Substitutions in an antibody Fv against a Breoghania monooxygenase family protein

The target is an antibiotic biosynthesis monooxygenase family protein from Breoghania sp.: MSNLFSIVEITIKPQQRGAYLDPLRELLRKGATSGAFLSQKIHINPRKPSTVVVTLRWTSEEAMRAFQNSDLIHDFLNETAGCLAGPSIYKTFTIESEQTLL

The starting Fv, with VH and VL each numbered sequentially: VH: QVQLVQSGAEVKKPGASVKVSCKASGYNFLREFIHWVRQAPGQGLEWIGEFYVGSGFTNYNEKFKSKATMTVDTSTNTAYMELSSLRSEDTAVYYCASREIGIFYFTDDYWGQGTLVTVSS VL: DIQMTQSPSSLSASVGDRVTITCSASSSIEAVYWYQQKPGKAPKLLIYDASTLQSGVPSRFSGSGSGTDYTFTISSLQPEDIATYYCQQRYDDPSTFGQGTKVEIK

The predicted pose of the binder on its target:
Amino acid sequence: MSNLFSIVEITIKPQQRGAYLDPLRELLRKGATSGAFLSQKIHINPRKPSTVVVTLRWTSEEAMRAFQNSDLIHDFLNETAGCLAGPSIYKTFTIESEQTLL
Amino acid sequence: QVQLVQSGAEVKKPGASVKVSCKASGYNFLREFIHWVRQAPGQGLEWIGEFYVGSGFTNYNEKFKSKATMTVDTSTNTAYMELSSLRSEDTAVYYCASREIGIFYFTDDYWGQGTLVTVSS
Amino acid sequence: DIQMTQSPSSLSASVGDRVTITCSASSSIEAVYWYQQKPGKAPKLLIYDASTLQSGVPSRFSGSGSGTDYTFTISSLQPEDIATYYCQQRYDDPSTFGQGTKVEIK
Repeated sequence: MSNLFSIVEITIKPQQRGAYLDPLRELLRKGATSGAFLSQKIHINPRKPSTVVVTLRWTSEEAMRAFQNSDLIHDFLNETAGCLAGPSIYKTFTIESEQTLL
Repeated sequence: QVQLVQSGAEVKKPGASVKVSCKASGYNFLREFIHWVRQAPGQGLEWIGEFYVGSGFTNYNEKFKSKATMTVDTSTNTAYMELSSLRSEDTAVYYCASREIGIFYFTDDYWGQGTLVTVSS
Repeated sequence: DIQMTQSPSSLSASVGDRVTITCSASSSIEAVYWYQQKPGKAPKLLIYDASTLQSGVPSRFSGSGSGTDYTFTISSLQPEDIATYYCQQRYDDPSTFGQGTKVEIK
């Protein structure tokens, strides 16, 4: 079980958010089906329409590397390049503690 | 490290065309997002357009849509911008700049050295 | 098109001075990019997303702002900081630059 957690902040052209989110959902669905993630979430901020955040808990370091280097990523970038307004910010952490509250 | 090397200075007459090249080295050209920017003498920077190599996506500043044509040659890792129907106000330094795109790593902008295009009768 | 207006157009300051440049957008935008251009050279990106320093950029450079008003600051001007500085917005097509601010040493 991996404690690897990543945050990706993606900067898009605000008018292209819908065109970006559809392929992004499909990319993450395919990654989940291939066993890349223990969890994945897409976050938006209504006050910052250019910002999309993805949070990922990886199955393993090997799974993370395999997904990041996959043809899925290449195809996704080719489909969505026109939506981008700037660089992505990418940070990876080890989860120190976690508690699920009901 | 990415390097962008542009073609040399050009002198053209009004009505002619010019094709500026921008050769990339060092990284995966298929993931490069190429921008073209011009700077007239003593003036500021003006964005011409962008080209994503991997898909052929283009986005032109409307001001330049009938003036500029961006292309790439993936066999030589070279981006091109052709300027048509040159006029004296097209005299400028033309820059290419690139950013490798991705969602799982940070990337930097890399700039070519610039190509001076002079249009005079 | 979103017009970007920089102030001042030029300035002259002493080594060690705090230098401030502003960039105003004609309508609200998400952030700006700040570039340094030395004579005869291509622009160099210093700051993206209004406030984030590019790798390798000295900490004396900083940026702030939101909406229509953005600020670029050099906390202690150095001789190698002589250049023209540009802001850019990339969020609304076409991307546009400010007219530039020339910084000189007294």

All structures and binding changes here are computed predictions, and none is a laboratory measurement.

Q: The first candidate carries VH F57→Y and I101→L. In the parent, here the starting design, VH F57 in CDR-H2 rests on target G82, and VH I101 in CDR-H3 on target L77, A81 and L84. True or false: the candidate is predicted to bind less tightly.

A: False; it is predicted to bind more tightly and becomes the parent. The tyrosine stays on G82 and the leucine keeps A81 and L84, while VH G102 loses a backbone hydrogen bond to target S88. These contacts do not explain the gain.

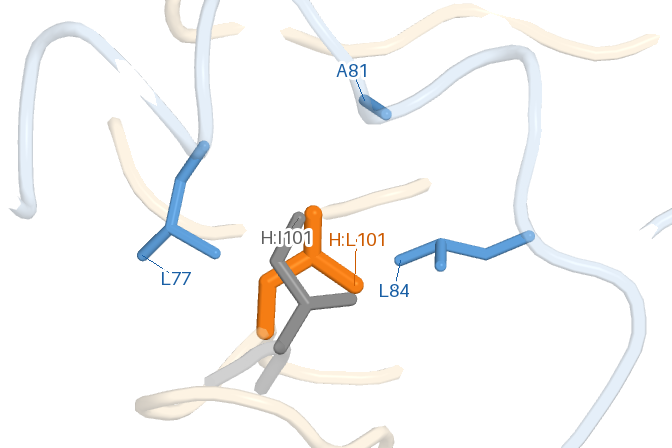
VH I101→L beside target L77, A81 and L84, with the old side chain gray, the new one orange and the target blue. In every panel, a dashed line is a polar contact in that particular model; only those that persist from model to model count as bonds in the text.

Q: VH R31, in CDR-H1, lies against target L77 on a helix. What does R31→Y do to predicted affinity?

A: It lowers it sharply, and the parent stays. The candidate cannot be placed on the target with confidence. Perhaps a rigid ring fits poorly where the flexible arginine could bend around the leucine.

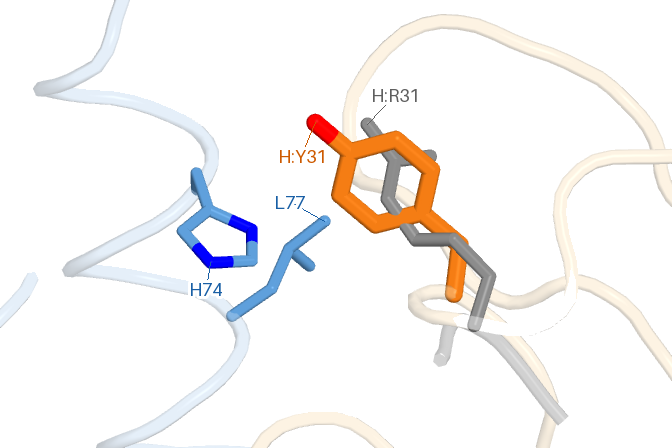
VH R31→Y with target H74 and L77.

Q: VH I103, in CDR-H3, only grazes target I73. True or false: I103→K makes the Fv a weaker predicted binder.

A: True, it is predicted to be weaker, so isoleucine stays. The lysine lies against target Q68. Much of the neighbouring surface is nonpolar and probably offers little to a charged side chain.

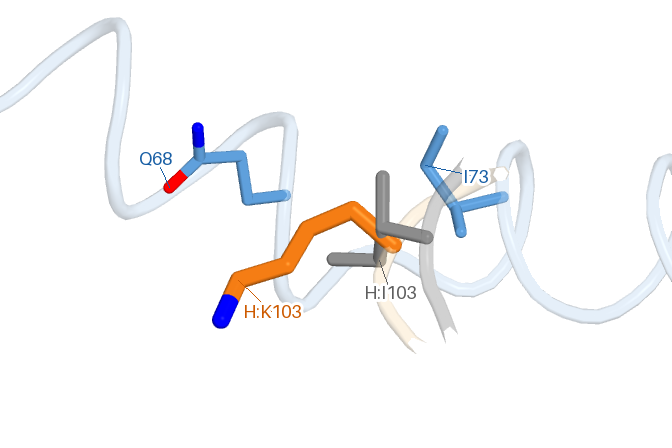
VH I103→K with target Q68 and I73.

Q: Take VH F33→D, S55→M, L101→Y and F104→I together. In the parent, VH F33 touches target A81, and VH S55 hydrogen-bonds to the backbone of target N78. VH L101 meets target A81 and L84, and VH F104 meets target V8, F67 and I73. What is the net effect on modelled binding?

A: A large predicted loss, with no reliable complex, and nothing is kept. Placing a charge by A81 or removing the ring at VH 104 could spoil hydrophobic packing, but the effects cannot be separated.

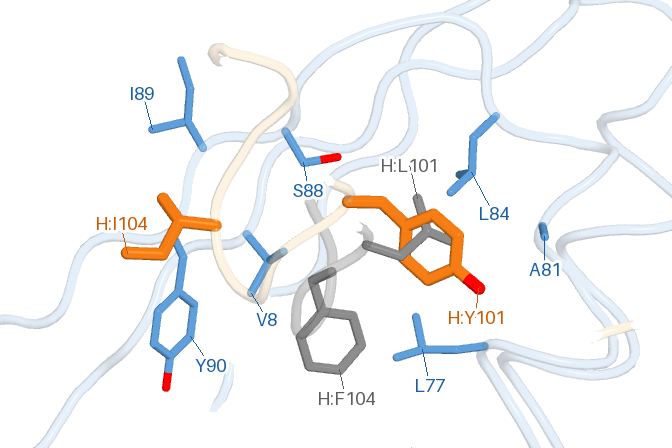
VH F104→I and L101→Y, laid onto the parent's pose, with target V8, L77, A81, L84, S88, I89 and Y90.

Q: Return to VH I103 and its glancing contact with target I73. With I103→F, is predicted binding increased, decreased or unchanged?

A: Increased, and this candidate becomes the parent. The phenylalanine contacts target V8 on a strand and L24, I73 and F76 on helices. The larger nonpolar side chain appears to fill a hydrophobic pocket that isoleucine hardly reaches.

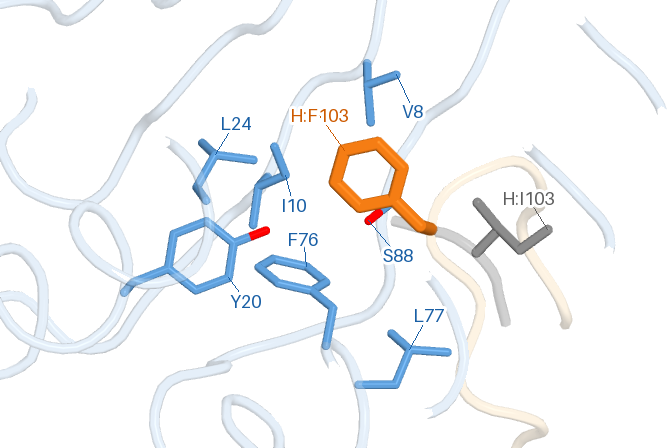
VH I103→F with target V8, I10, Y20, L24, F76, L77 and S88.

Q: Now combine VH G54→L, F104→L and F106→W with VL D93→N. VH G54 makes a backbone hydrogen bond to target N78, and VH F104 sits among target V8, L56, W58, F67, Q68, I73 and Y90. VH F106 rests on target P87, and VL D93 forms a salt bridge with target K13. Is predicted binding enhanced?

A: No, it is greatly diminished, and the parent stands. No dependable binding arrangement emerges. Losing the charge that pairs with K13, or the ring within that largely hydrophobic cluster, is a plausible cause, though neither is tested alone.

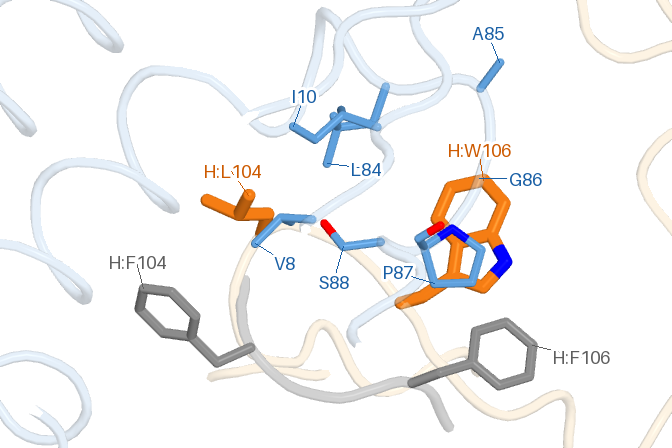
VH F104→L and F106→W, laid onto the parent's pose, with target V8, I10, L84, A85, G86, P87 and S88.

Q: This candidate has VH Y105→K, VH F106→Y and VL D92→Y. VH Y105 brushes target S88 and Y90, VH F106 lies on target P87, and VL D92 in CDR-L3 has no consistent contact. True or false: it is expected to bind less tightly than the parent.

A: False; tighter binding is predicted, and all three carry forward. The VH positions keep much the same contacts, while VL Y92 reaches target P14 and Q15. Elsewhere VH F103 adds target I10, and VL E30 loses its hydrogen bond to target S50. The added packing on the P14 loop may help, but it is not isolated.

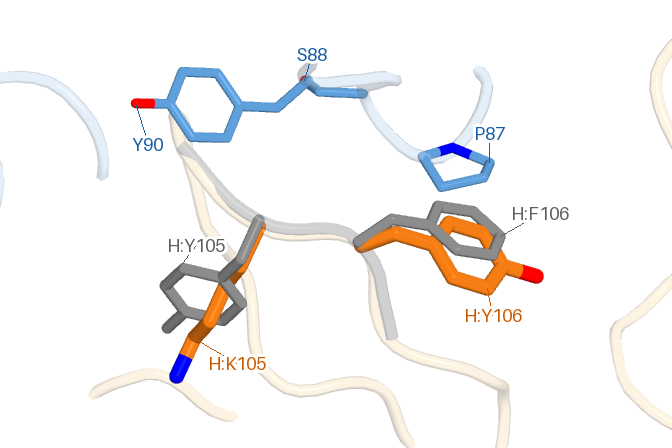
VH F106→Y and Y105→K with target P87, S88 and Y90.

Q: VL R90, in CDR-L3, makes only faint contact with target K13 and A85. What does R90→A do to computed affinity?

A: It lowers it, so the parent is retained. The alanine is just as peripheral. VL Y91 loses target A85 and VL E30 loses target P14, although hydrogen bonds to target S88 and S50 return. The effect may be indirect, depending on how the surrounding loops sit.

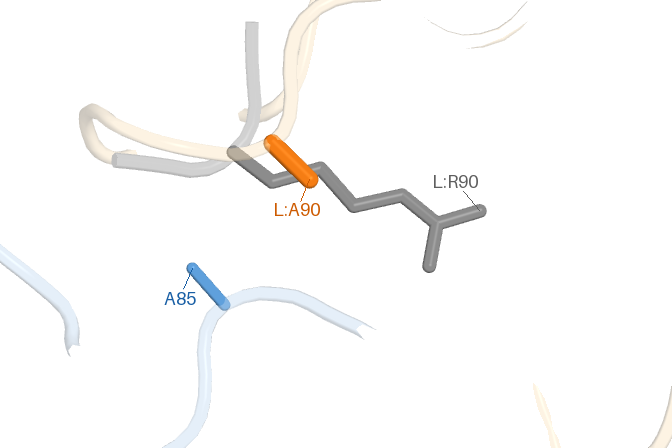
VL R90→A with target A85.

Q: Consider VH F103→Y with VL Y91→Q and Y92→F. VH F103 contacts target V8, I10, L24, V54 and F76. VL Y91 touches target T11, S50 and A85, and VL Y92 touches target P14 and Q15. True or false: these substitutions weaken predicted binding.

A: True, and severely, so none is kept. The modelled complex is too uncertain to read. A hydroxyl in a nonpolar pocket could be costly, as could losing the ring at VL 91.

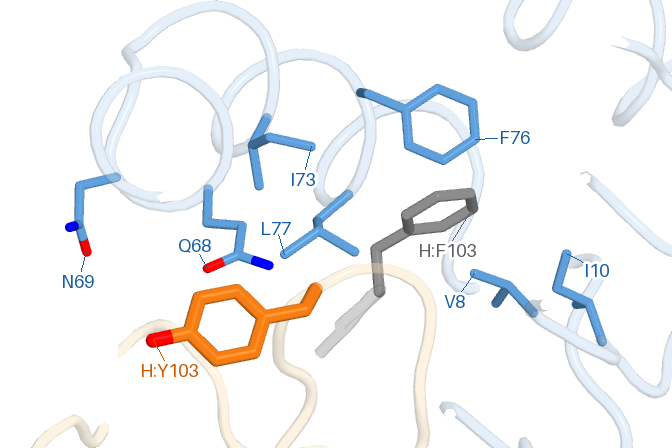
VH F103→Y with target V8, I10, Q68, N69, I73, F76 and L77.

Q: VH Y52, in CDR-H2, lies against target N78 and A81 and hydrogen-bonds to N78. VH R99, in CDR-H3, touches target G86. What is the net effect of Y52→F with R99→W?

A: A large loss in predicted binding, with no trustworthy placement, and the parent remains. One substitution removes a hydrogen-bonding hydroxyl and the other trades charge for a bulky ring, so either might contribute.

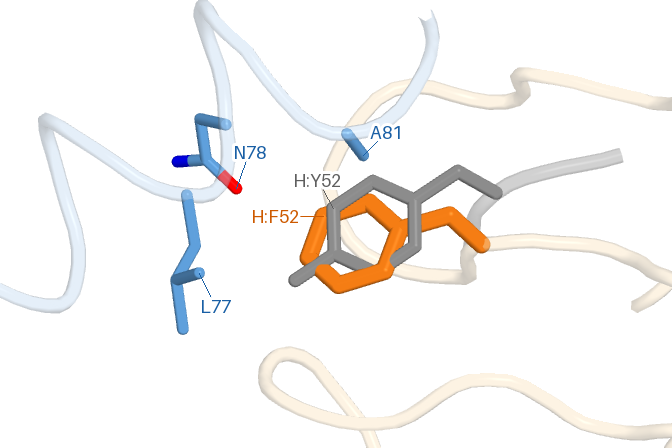
VH Y52→F with target L77, N78 and A81.

Q: VH G102, in CDR-H3, skims target L77 and S88. Does G102→S leave predicted binding increased, decreased or unchanged?

A: Increased, and the serine joins the parent. It makes a backbone hydrogen bond to target S88, while VH F104 loses touch with target L56. Glycine makes this bond in some earlier designs, so the less flexible serine may steady a loop shape that is already available.

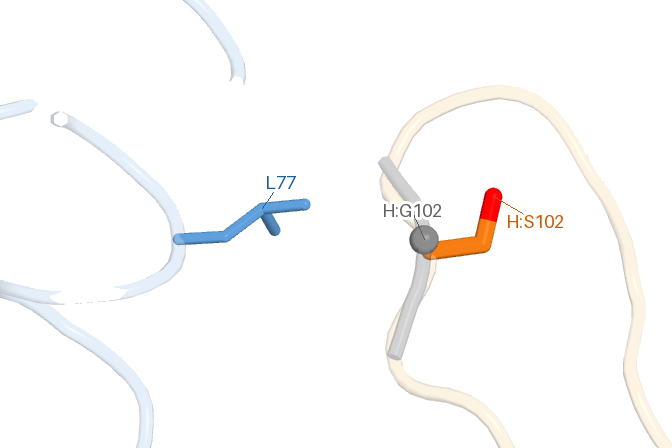
VH G102→S with target L77.

Q: On this parent, try VH Y52→F, R99→W and T107→S. VH Y52 rests on target N78 and A81, VH R99 now lies on target P87, and VH T107 just reaches that proline. Is modelled binding enhanced?

A: No, it is much diminished, and the candidate is dropped. Its position on the target is uncertain. Serines at VH 102 and 107 evidently do not rescue the other two substitutions.

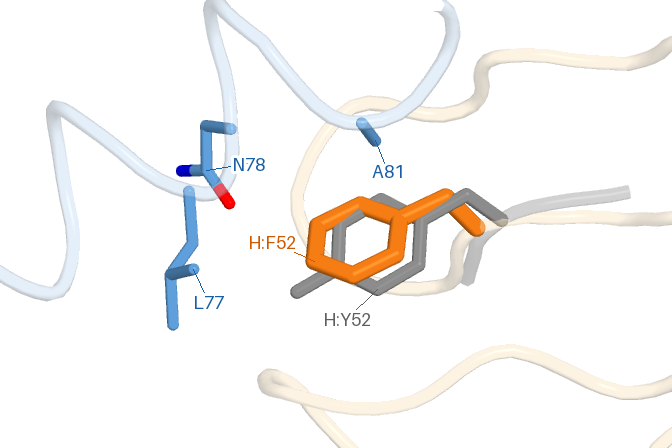
VH Y52→F beside target L77, N78 and A81.

Q: Now take VH R99→W alone, replacing the arginine that lies on target P87. True or false: this candidate is predicted to bind less tightly than the parent.

A: True, by a wide margin, and the parent holds. The tryptophan covers target L84, G86 and P87. However, VH F104 loses target V8, VL E30 loses target P14, and VL Y33 loses its hydrogen bond to the backbone of target A85. In this setting, the ring seems to gain local contact at the expense of the wider fit.

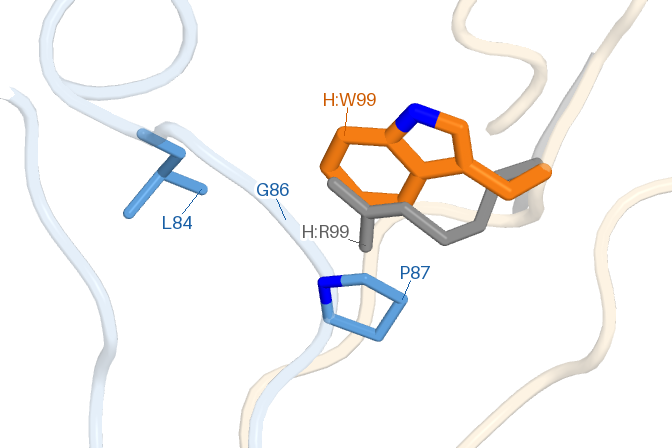
VH R99→W with target L84, G86 and P87.

Q: Combine VH E32→A and R99→W with VL E30→D and R90→A. VH E32 has no lasting target contact, and VH R99 lies on target P87. VL E30, in CDR-L1, meets target P14, P49 and S50, and VL R90 grazes target K13 and A85. What does this set do to predicted affinity?

A: It raises it, and all four are kept. The tryptophan again covers L84, G86 and P87, but VL Y33 now keeps its hydrogen bond. VL D30 sits against target K48, P49 and S50, hydrogen-bonding to both the backbone and side chain of S50. The alanines make little or no contact. VH Y57 gains a hydrogen bond to target K13 and VL D49 a salt bridge to target K48, while VH F104 loses target V8.

Two substitutions that hurt separately thus belong to a favorable set. Perhaps trimming VL R90 makes room for the tryptophan, or the shorter aspartate suits the S50 loop, but no single change can take the credit.

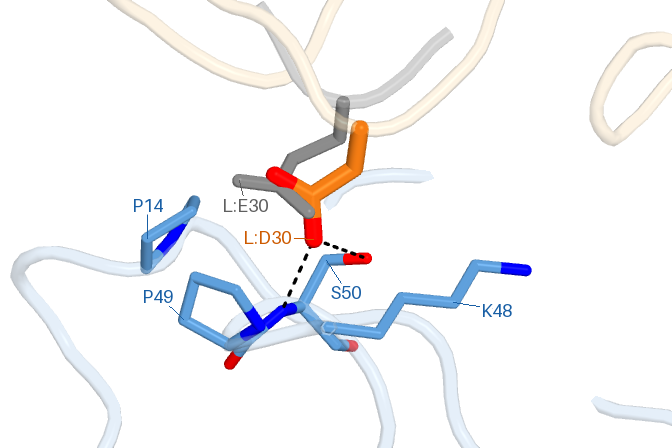
VL E30→D with target P14, K48, P49 and S50.

Q: Take VH F33→W, W99→Q, S102→Q and F103→V. VH F33 touches target A81, and VH W99 covers target L84, G86 and P87. VH S102 has its backbone bond to target S88, and VH F103 sits among target V8, I10, L24, V54 and F76. True or false: the Fv becomes a weaker predicted binder.

A: True, far weaker, and the parent is kept. VH W33 still touches A81, but VH Q99 has no stable contact, VH Q102 loses the bond, and VH V103 reaches only target F76 and L77. Elsewhere contacts are both gained and lost. Emptying the pocket and uncovering the P87 loop probably contribute.

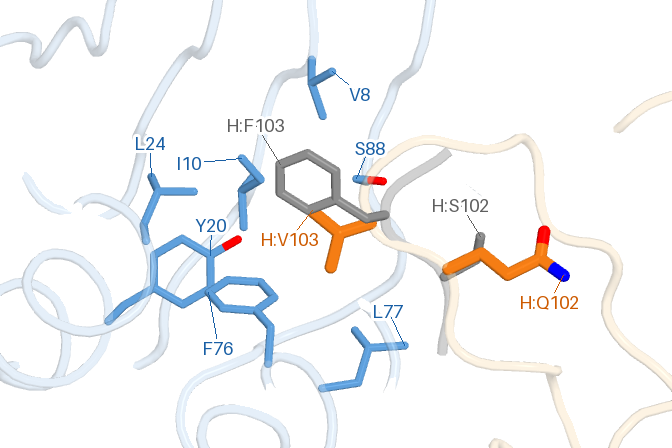
VH F103→V and S102→Q with target V8, I10, Y20, L24, F76, L77 and S88.

That parent is the best design overall and is predicted to bind far better than the start. It carries VH E32→A, F57→Y, R99→W, I101→L, G102→S, I103→F, Y105→K and F106→Y, with VL E30→D, R90→A and D92→Y.

Its sequence: VH: QVQLVQSGAEVKKPGASVKVSCKASGYNFLRAFIHWVRQAPGQGLEWIGEFYVGSGYTNYNEKFKSKATMTVDTSTNTAYMELSSLRSEDTAVYYCASWELSFFKYTDDYWGQGTLVTVSS VL: DIQMTQSPSSLSASVGDRVTITCSASSSIDAVYWYQQKPGKAPKLLIYDASTLQSGVPSRFSGSGSGTDYTFTISSLQPEDIATYYCQQAYYDPSTFGQGTKVEIK

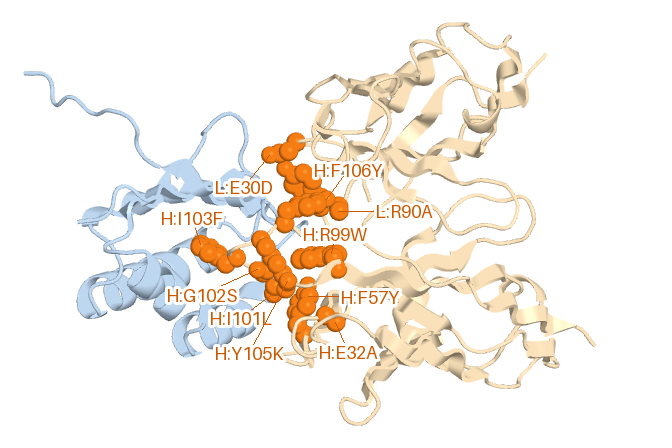
The final complex, with the target pale blue, the Fv pale orange and side chains that differ from the start as orange spheres.

What does this target want from a binder? The predictions favor phenylalanines at VH 103 and 104, the first in the pocket of target V8, I10, L24, V54 and F76, the second against target W58, F67, I73 and Y90. Beside them they favor serine at VH 102, bonded through the backbone to target S88. VH F33, Y52 and L101 supply aromatic and aliphatic packing around target A81.

On the target's loops, the favored design uses acids and tyrosines. VH E50 and VL D93 pair with target K13, VL D49 with target K48 and VL D30 with target S50, while VL Y91 and Y92 cover target T11 and P14. Only the gains at VH 102 and 103 are shown by single substitutions.

The predictions disfavor lysine at VH 103, tyrosine at VH 31, and the sets that remove the ring at VH 103 or 104 or the hydroxyl at VH 52. They favor tryptophan at VH 99 only in the company of VH A32, VL D30 and VL A90.